The target was thiol peroxidase.

Target sequence: MASITFKGNPMTLLGNEVKVGDKAPNFTVLANDLSPVTLDDSKGKVRLISVVPSIDTGVCDAQTRKFNEEAANLDGVEVLTVSVDLPFAQKRWCATAGLEQAKTLSDHRDLSFGKAYGVAIEELRLLARAVFVINANDEVTYVEYVSEATNHPDYEKAIEAAKAAL

Starting minibinder sequence: GFDRVLDLMIAIIENEVEHNENAPRRRVYRRFLRLLLRIRRENIRNAREVEERFERFFDQLDPPEITGLMVQFFRVFLRALA

Computed backbone of the complex, before any changes:
């Protein structure tokens, strides 16, 4: 089981750790318009799934911008940002950031993604910081659980993994 | 428990006050931090009193100043005190 801290304070993760080579777990999250989005909605594309605790915080904002600016333009790659923020808060963020085409997805209703990918933080009901790459055939090819939540993920490795999965 | 949850929230908000590059966000999180620190200092454990303090805090903000993180912390506090 992955372990994480925030400024050295341990947090409890719920769900099942995902490993490279796994069949990607399914999920049901909400788009900004409240429509359900599942893994199958991006079938046939490489998915870079960027997981953030809350989009209204500094590192989460930077992570979301970085992946949407650098990976979303790659043909055959879809960038999905997942957090427990309500859909309206994510839509507001996209508008304010000037990234209206960013795909921000809410796991707030039942933590479907958080539990399936082992990123649900029990104490705060937030998601841990993590990055996953899932190839066009629904196989996990890259995993990073960021062990200290104040740290950024490895952007270069994640983007390289998405390119390699094409 | 409630005390551990409060300490985690304080640490998270302290980080935002110290490092968030968005000045309006730093300012609102500094105000929110003062609320959390007062709850800890005064050892407030009564759910109704916590609810009233959070509601008073939110009433002082314009709607765009209210972040999803602050709302989530409010919900988590009420659950921890239930």
């Amino acid at each position: 089981m992955a372990s994480i801290t925030f400024k050295g304070n341990p947090m409890t993760l719920l769900g099942n750790e995902v490993k490279v080579g796994d069949k990607a777990p399914n999920f049901t999250v909400l788009a900004n318009d409240l429509s359900p989005v599942t893994l199958d909605d991006s079938k046939g594309k490489v998915r870079l799934i960027s997981v953030v605790p809350s989009i209204d915080t500094g590192v989460c904002d930077a992570q979301t911008r970085k992946f949407n600016e650098e990976a979303a333009n790659l043909d055959g790659v879809e960038v999905l940002t997942v957090s427990v923020d309500l859909p309206f808060a994510q839509k507001r963020w996209c508008a304010t950031a000037g990234l209206e085409q960013a795909k921000t997805l809410s796991d707030h209703r039942d933590l479907s993604f958080g539990k399936a990918y082992g990123v649900a933080i029990e104490e705060l009901r937030l998601l841990a910081r993590a990055v996953f790459v899932i190839n066009a055939n629904d196989e996990v090819t890259y995993v990073e659980y960021v062990s200290e939540a104040t740290n950024h993920p490895d952007y270069e490795k994640a983007i390289e993994a998405a390119k390699a999965a094409l | 428990g409630f005390d551990r949850v409060l300490d985690l929230m304080i640490a998270i908000i302290e980080n935002e006050v110290e490092h968030n590059e968005n000045a309006p966000r730093r300012r609102v999180y500094r105000r929110f931090l003062r609320l959390l620190l007062r709850i800890r200092r005064e050892n407030i454990r009564n759910a109704r009193e916590v609810e009233e303090r959070f509601e008073r805090f939110f009433d002082q903000l314009d709607p765009p100043e209210i972040t999803g993180l602050m709302v989530q912390f409010f919900r988590v506090f009420l659950r921890a005190l239930a």

All structures and binding outcomes described here were computed predictions, not measurements.

## Mutant 1: V5Y

Binder V5, in helix 1, only grazed target E123 and L124. The modeled complex suggested that V5Y loosened binding, so the starting design remained the incumbent. The tyrosine packed against E123, but binder A11 and N15 lost contact with target F6, possibly because the larger ring displaced the helix.

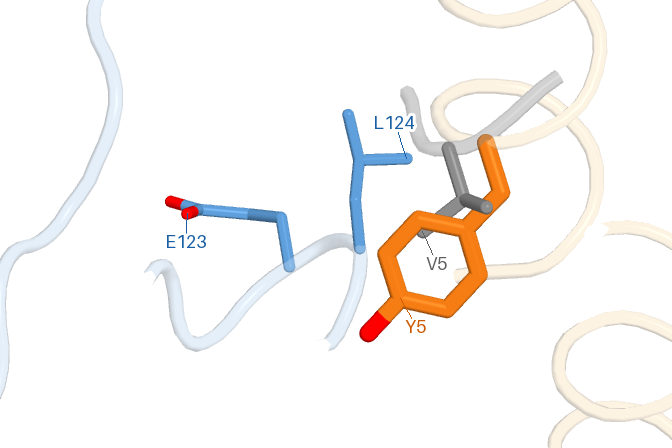
V5Y beside target E123 and L124, with the old side chain gray, the new one orange and target residues blue. Only one of the repeated predictions is pictured each time, with dashes for its possible hydrogen bonds; the text counts only contacts that most of the models share.

## Mutant 2: L8I

Binder L8, in helix 1, lay against target N9, E123 and L124. Predicted binding of L8I was stronger than that of the incumbent, and the mutation was carried forward. Isoleucine kept the N9 and L124 contacts and exchanged E123 for target M11. Its branching probably suited this more hydrophobic set of neighbors.

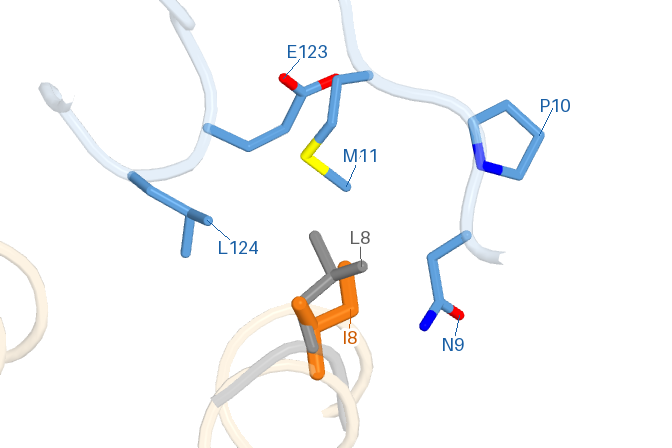
L8I with target N9, P10, M11, E123 and L124.

## Mutant 3: A11V+E16I+T67Y

In binder helix 1, A11 touched target K7, while E16 packed against target T57 and hydrogen-bonded to the G58 backbone. Binder loop residue T67 rested on target D56. Swapped into the incumbent, A11V+E16I+T67Y severely impaired predicted binding. V11 still met K7, Y67 reached target A89 and R92, and I16 touched D56 and T57 without bonding to G58. That lost bond was a plausible cause, although this mutant did not separate the three effects.

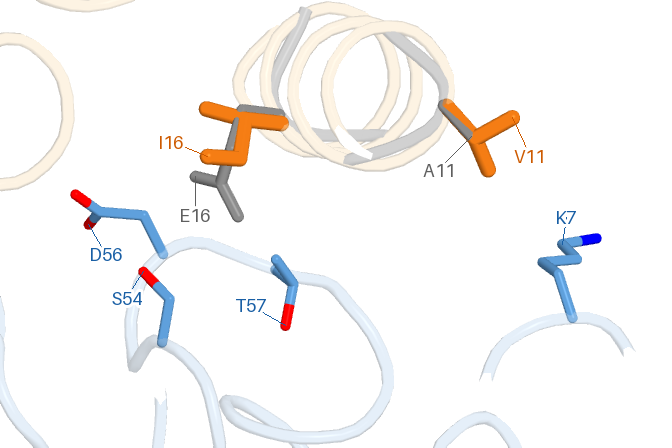
E16I and A11V near target K7, S54, D56 and T57, with the old binder superposed on the new pose.

## Mutant 4: N15D

Binder N15, in helix 1, contacted target K7. With N15D, modeled engagement remained about steady, and the incumbent was retained. Aspartate kept the contact and added a salt bridge to K7, whose benefit may have been offset by the cost of desolvating the charges.

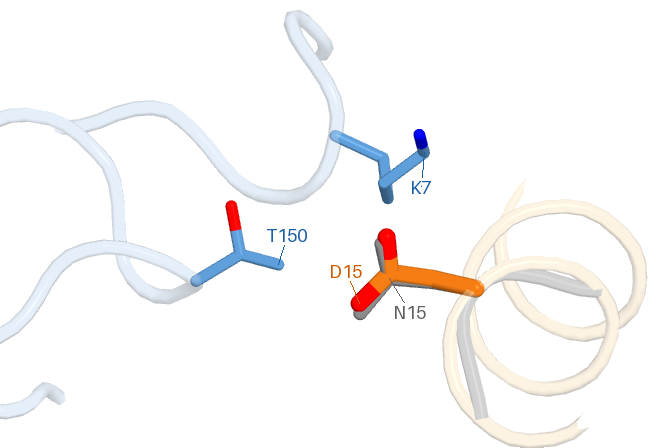
N15D with target K7 and T150.

## Mutant 5: E16I

Binder E16, which met target T57 and the G58 backbone, was next changed alone. E16I was predicted to be a far weaker binder than the incumbent. Isoleucine touched target D56 instead, while binder R25 lost its salt bridge to D56 and binder Y29 its bond to the D56 backbone. A nonpolar side chain cannot accept a hydrogen bond, and losing this one apparently unsettled the neighboring polar contacts.

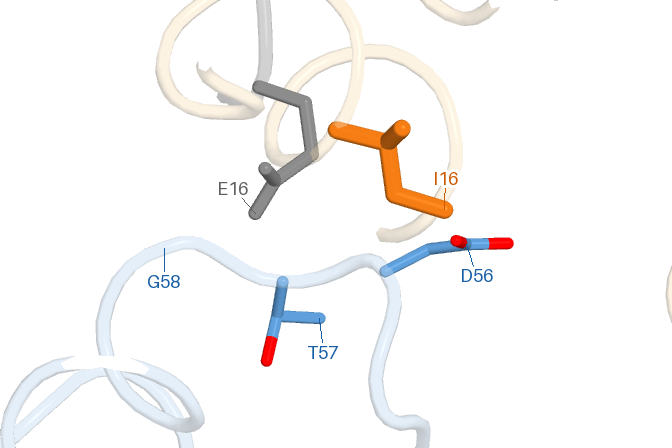
E16I with target D56, T57 and G58.

## Mutant 6: R25W+P64W+F73L

Binder R25, in helix 2, formed a salt bridge with target D56 near the like-charged target R92. Binder P64, in a loop, and F73, in helix 4, brushed target R92 and L126, respectively. The computed affinity of R25W+P64W+F73L trailed the incumbent's by a wide margin. The mutant could not be placed reliably on the target. The lost charge or two bulky tryptophans could have contributed, but no mutation could be singled out.

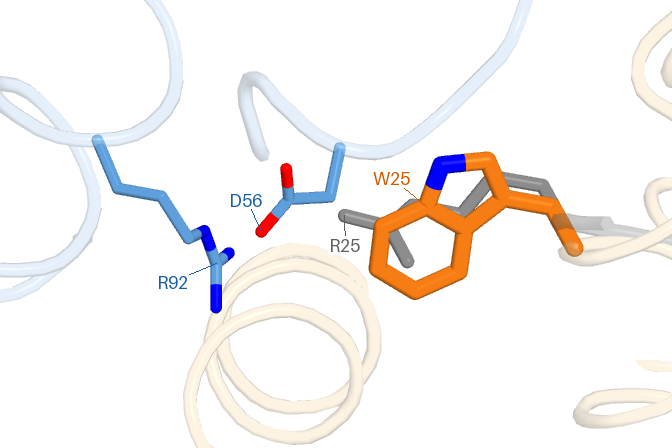
R25W near target D56 and R92, with the mutant superposed on the earlier design's pose.

## Mutant 7: N15Q

Binder N15 still lay against target K7. The modeled complex suggested that N15Q left binding essentially unchanged, and it was not adopted. The longer amide hydrogen-bonded to K7, while contacts elsewhere were both gained and lost. As with aspartate, a polar link to this lysine seemed to bring little net benefit.

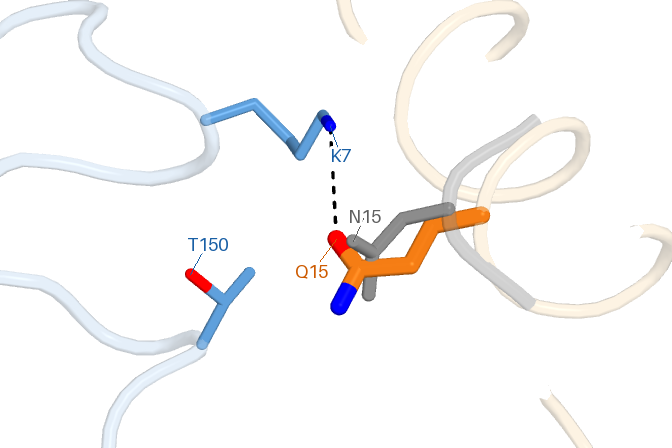
N15Q with target K7 and T150.

## Mutant 8: R75N

Binder R75, in helix 4, sat close to another positive charge, target R125. Predicted binding of R75N was weaker than that of the incumbent. Asparagine made no persistent target contact. Removing an apparent repulsion might have been expected to help, so the contacts did not explain this result.

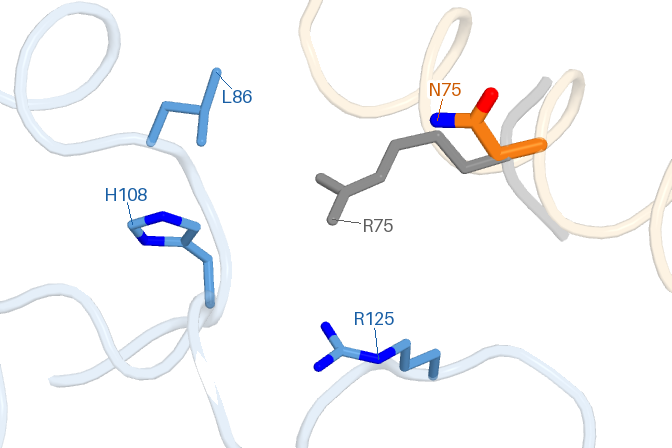
R75N with target L86, H108 and R125.

## Mutant 9: E16H

Binder E16 linked helix 1 to target T57 and the G58 backbone. Introduced into the incumbent, E16H greatly impaired modeled binding. No dependable pose emerged. A largely neutral ring probably could not reproduce the charge and reach with which glutamate engaged the backbone.

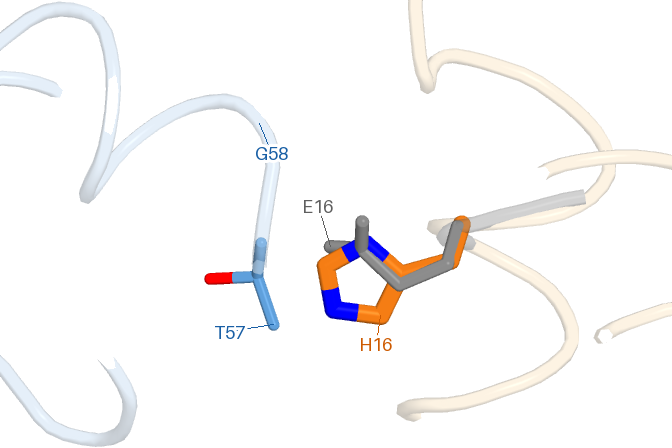
E16H with target T57 and G58.

## Mutant 10: N15F

The only target partner of binder N15 was K7. With N15F, predicted engagement intensified, and this mutant became the incumbent. Phenylalanine retained K7 and also reached target V59 and T150. The ring likely covered nonpolar surface that asparagine, aspartate and glutamine had left unused.

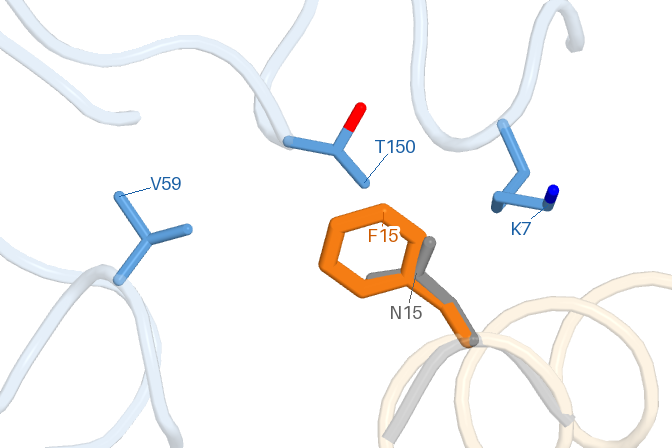
N15F with target K7, V59 and T150.

## Mutant 11: E16R

In the new incumbent, binder E16 still held target T57 and G58. E16R was modeled as a much weaker binder, with no trustworthy pose. Arginine reverses the charge and donates hydrogen bonds where glutamate accepts them. Together with isoleucine and histidine, it pointed to a preference for a carboxylate at the G58 backbone.

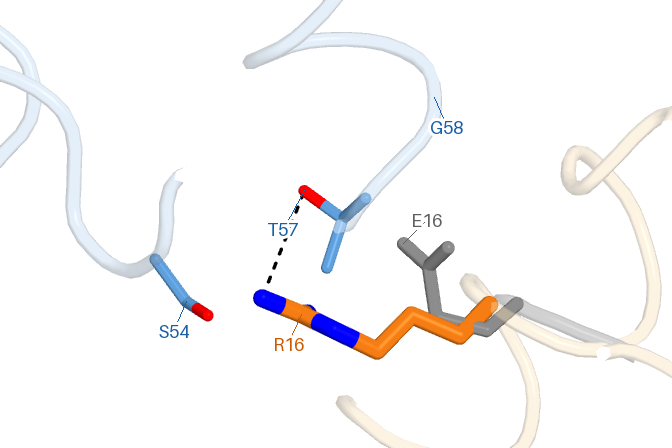
E16R with target S54, T57 and G58.

## Mutant 12: F15R+Q72V+R75I

Binder F15 lay against target K7, V59 and T150. In helix 4, binder Q72 touched target V84 and L126 and bonded to the backbone of target R125, whose charge was close to binder R75. The expected affinity of F15R+Q72V+R75I fell far below the incumbent's, and its pose was too uncertain to assign contacts. Loss of the aromatic packing, the glutamine's hydrogen bond or R75 could each have contributed.

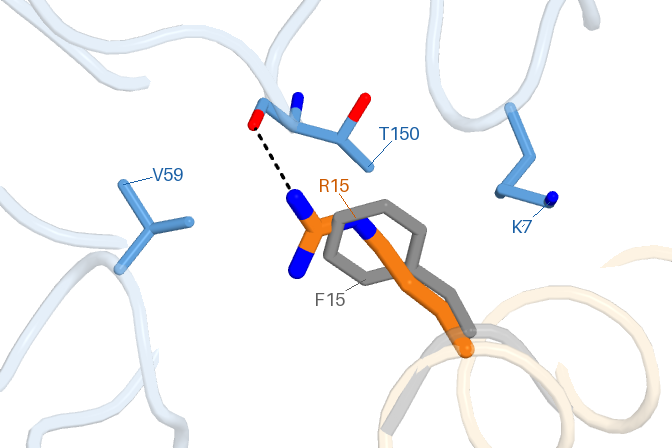
F15R with target K7, V59 and T150.

## Mutant 13: Y29R

Binder Y29, in helix 2, hydrogen-bonded to the backbone of target D56. The modeled complex suggested that Y29R loosened binding greatly. Arginine preserved that bond, but binder R25 lost its packing and salt bridge with D56, and binder Q72 its bond to target R125. A second positive charge one turn from R25 may have disturbed the local arrangement.

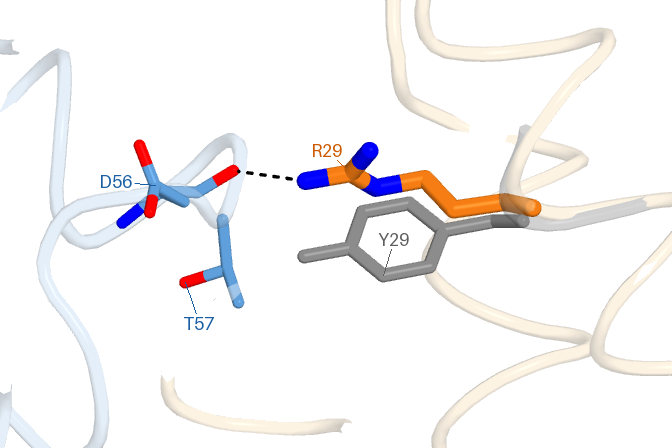
Y29R with target D56 and T57.

## Mutant 14: N20D+A23P+A80M

Binder loop residue N20 skimmed target D56, T57 and G58, whereas binder A23 (helix 2) and A80 (helix 4) had no stable target partners. Predicted binding of N20D+A23P+A80M was stronger than the incumbent's, and all three mutations were kept. D20 packed against G58, P23 and M80 made no lasting target contact, and binder R25 shifted its salt bridge from D56 to target D61. Closer loop packing or stiffening by proline may have helped, but no mutation was tested alone.

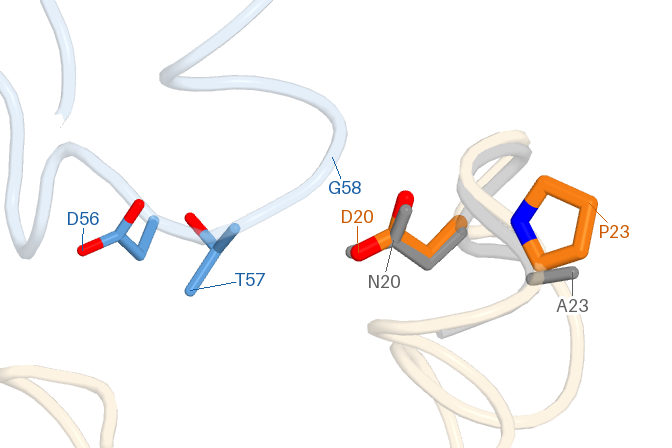
N20D and A23P with target D56, T57 and G58.

## Mutant 15: H19N

Binder H19, in helix 1, made no consistent contact with the target. Placed in the incumbent, H19N did not appreciably alter computed binding and was not kept. Asparagine likewise found no partner, which probably explained the tolerance.

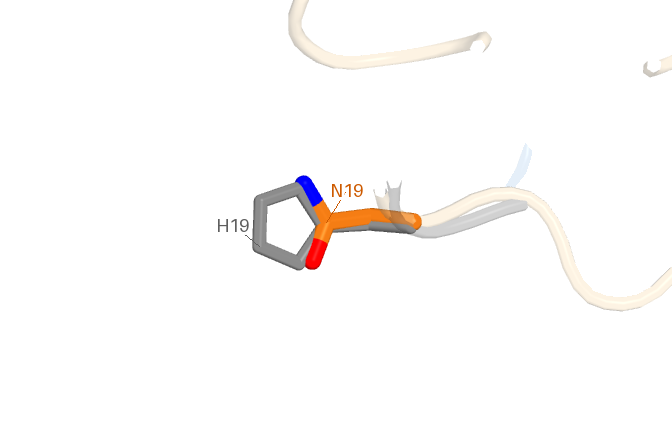
H19N, with no target residue near enough to draw.

## Mutant 16: R4M+R25N+Q72A

Binder R4, in helix 1, bonded to the backbone of target P10, and binder R25 engaged target D56 and D61. Binder Q72 bonded to the target L124 and R125 backbones and lay against R125 and L126. With R4M+R25N+Q72A, predicted engagement faded sharply. M4 and A72 merely grazed target E123 and L126, respectively, and N25 kept only a bond to the D56 backbone. Binder I66 also lost its backbone bond to target R92. The combined loss of polar contacts was the likely cause, with individual shares unresolved.

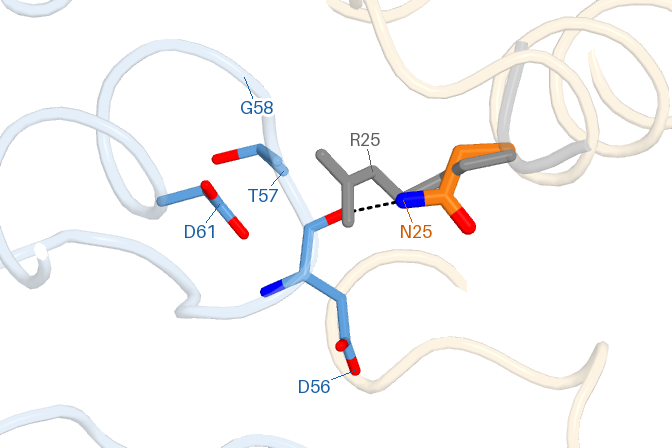
R25N with target D56, T57, G58 and D61.

## Mutant 17: N46S

Binder N46 lay in a loop without sustained target contact. The predicted affinity of N46S roughly equaled that of the incumbent, which was retained. Serine did not engage the target either, consistent with a position outside the interface.

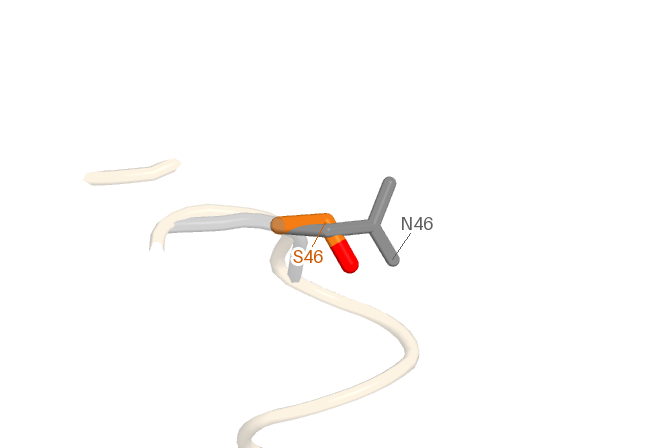
N46S, with no target residue close enough to show.

## Final design and target preferences

The best design carried L8I+N15F+N20D+A23P+A80M. It was predicted to bind far better than the starting design, through a confidently modeled interface.

Final sequence: GFDRVLDIMIAIIEFEVEHDENPPRRRVYRRFLRLLLRIRRENIRNAREVEERFERFFDQLDPPEITGLMVQFFRVFLRMLA

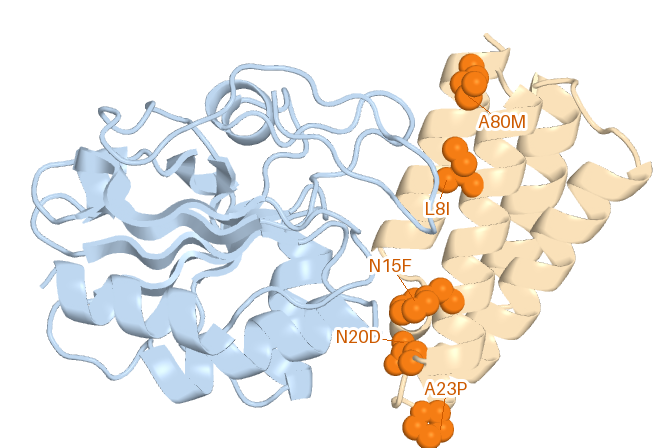
The final complex, with the target pale blue, the binder pale orange and side chains that differ from the start as orange spheres.

The predictions favored a specific polar network around target D56 to D61. Its clearest requirement was glutamate at binder position 16, bonded to the target G58 backbone. Binder Y29 and R25 held the target D56 backbone, R25 also paired with target D61, and binder D20 lay against G58, although D20 was favored only as a set with P23 and M80.

Along binder helix 1, the models preferred well-fitted hydrophobic side chains: isoleucine at position 8 against target N9, M11 and L124, and phenylalanine at position 15 across target K7, V59 and T150. In helix 4, binder Q72 bonded to the target L124 and R125 backbones, flanked by nonpolar binder L69 and V76. The role of these three was inferred mainly from contacts, as none was changed alone.

The predictions argued against replacing binder E16, placing tyrosine at position 5 or arginine at 29, and removing several polar contacts at once. They also favored keeping binder R75 despite its like-charged neighbor. Polar substitutions at position 15 and mild changes at the noncontacting positions 19 and 46 offered no predicted gain.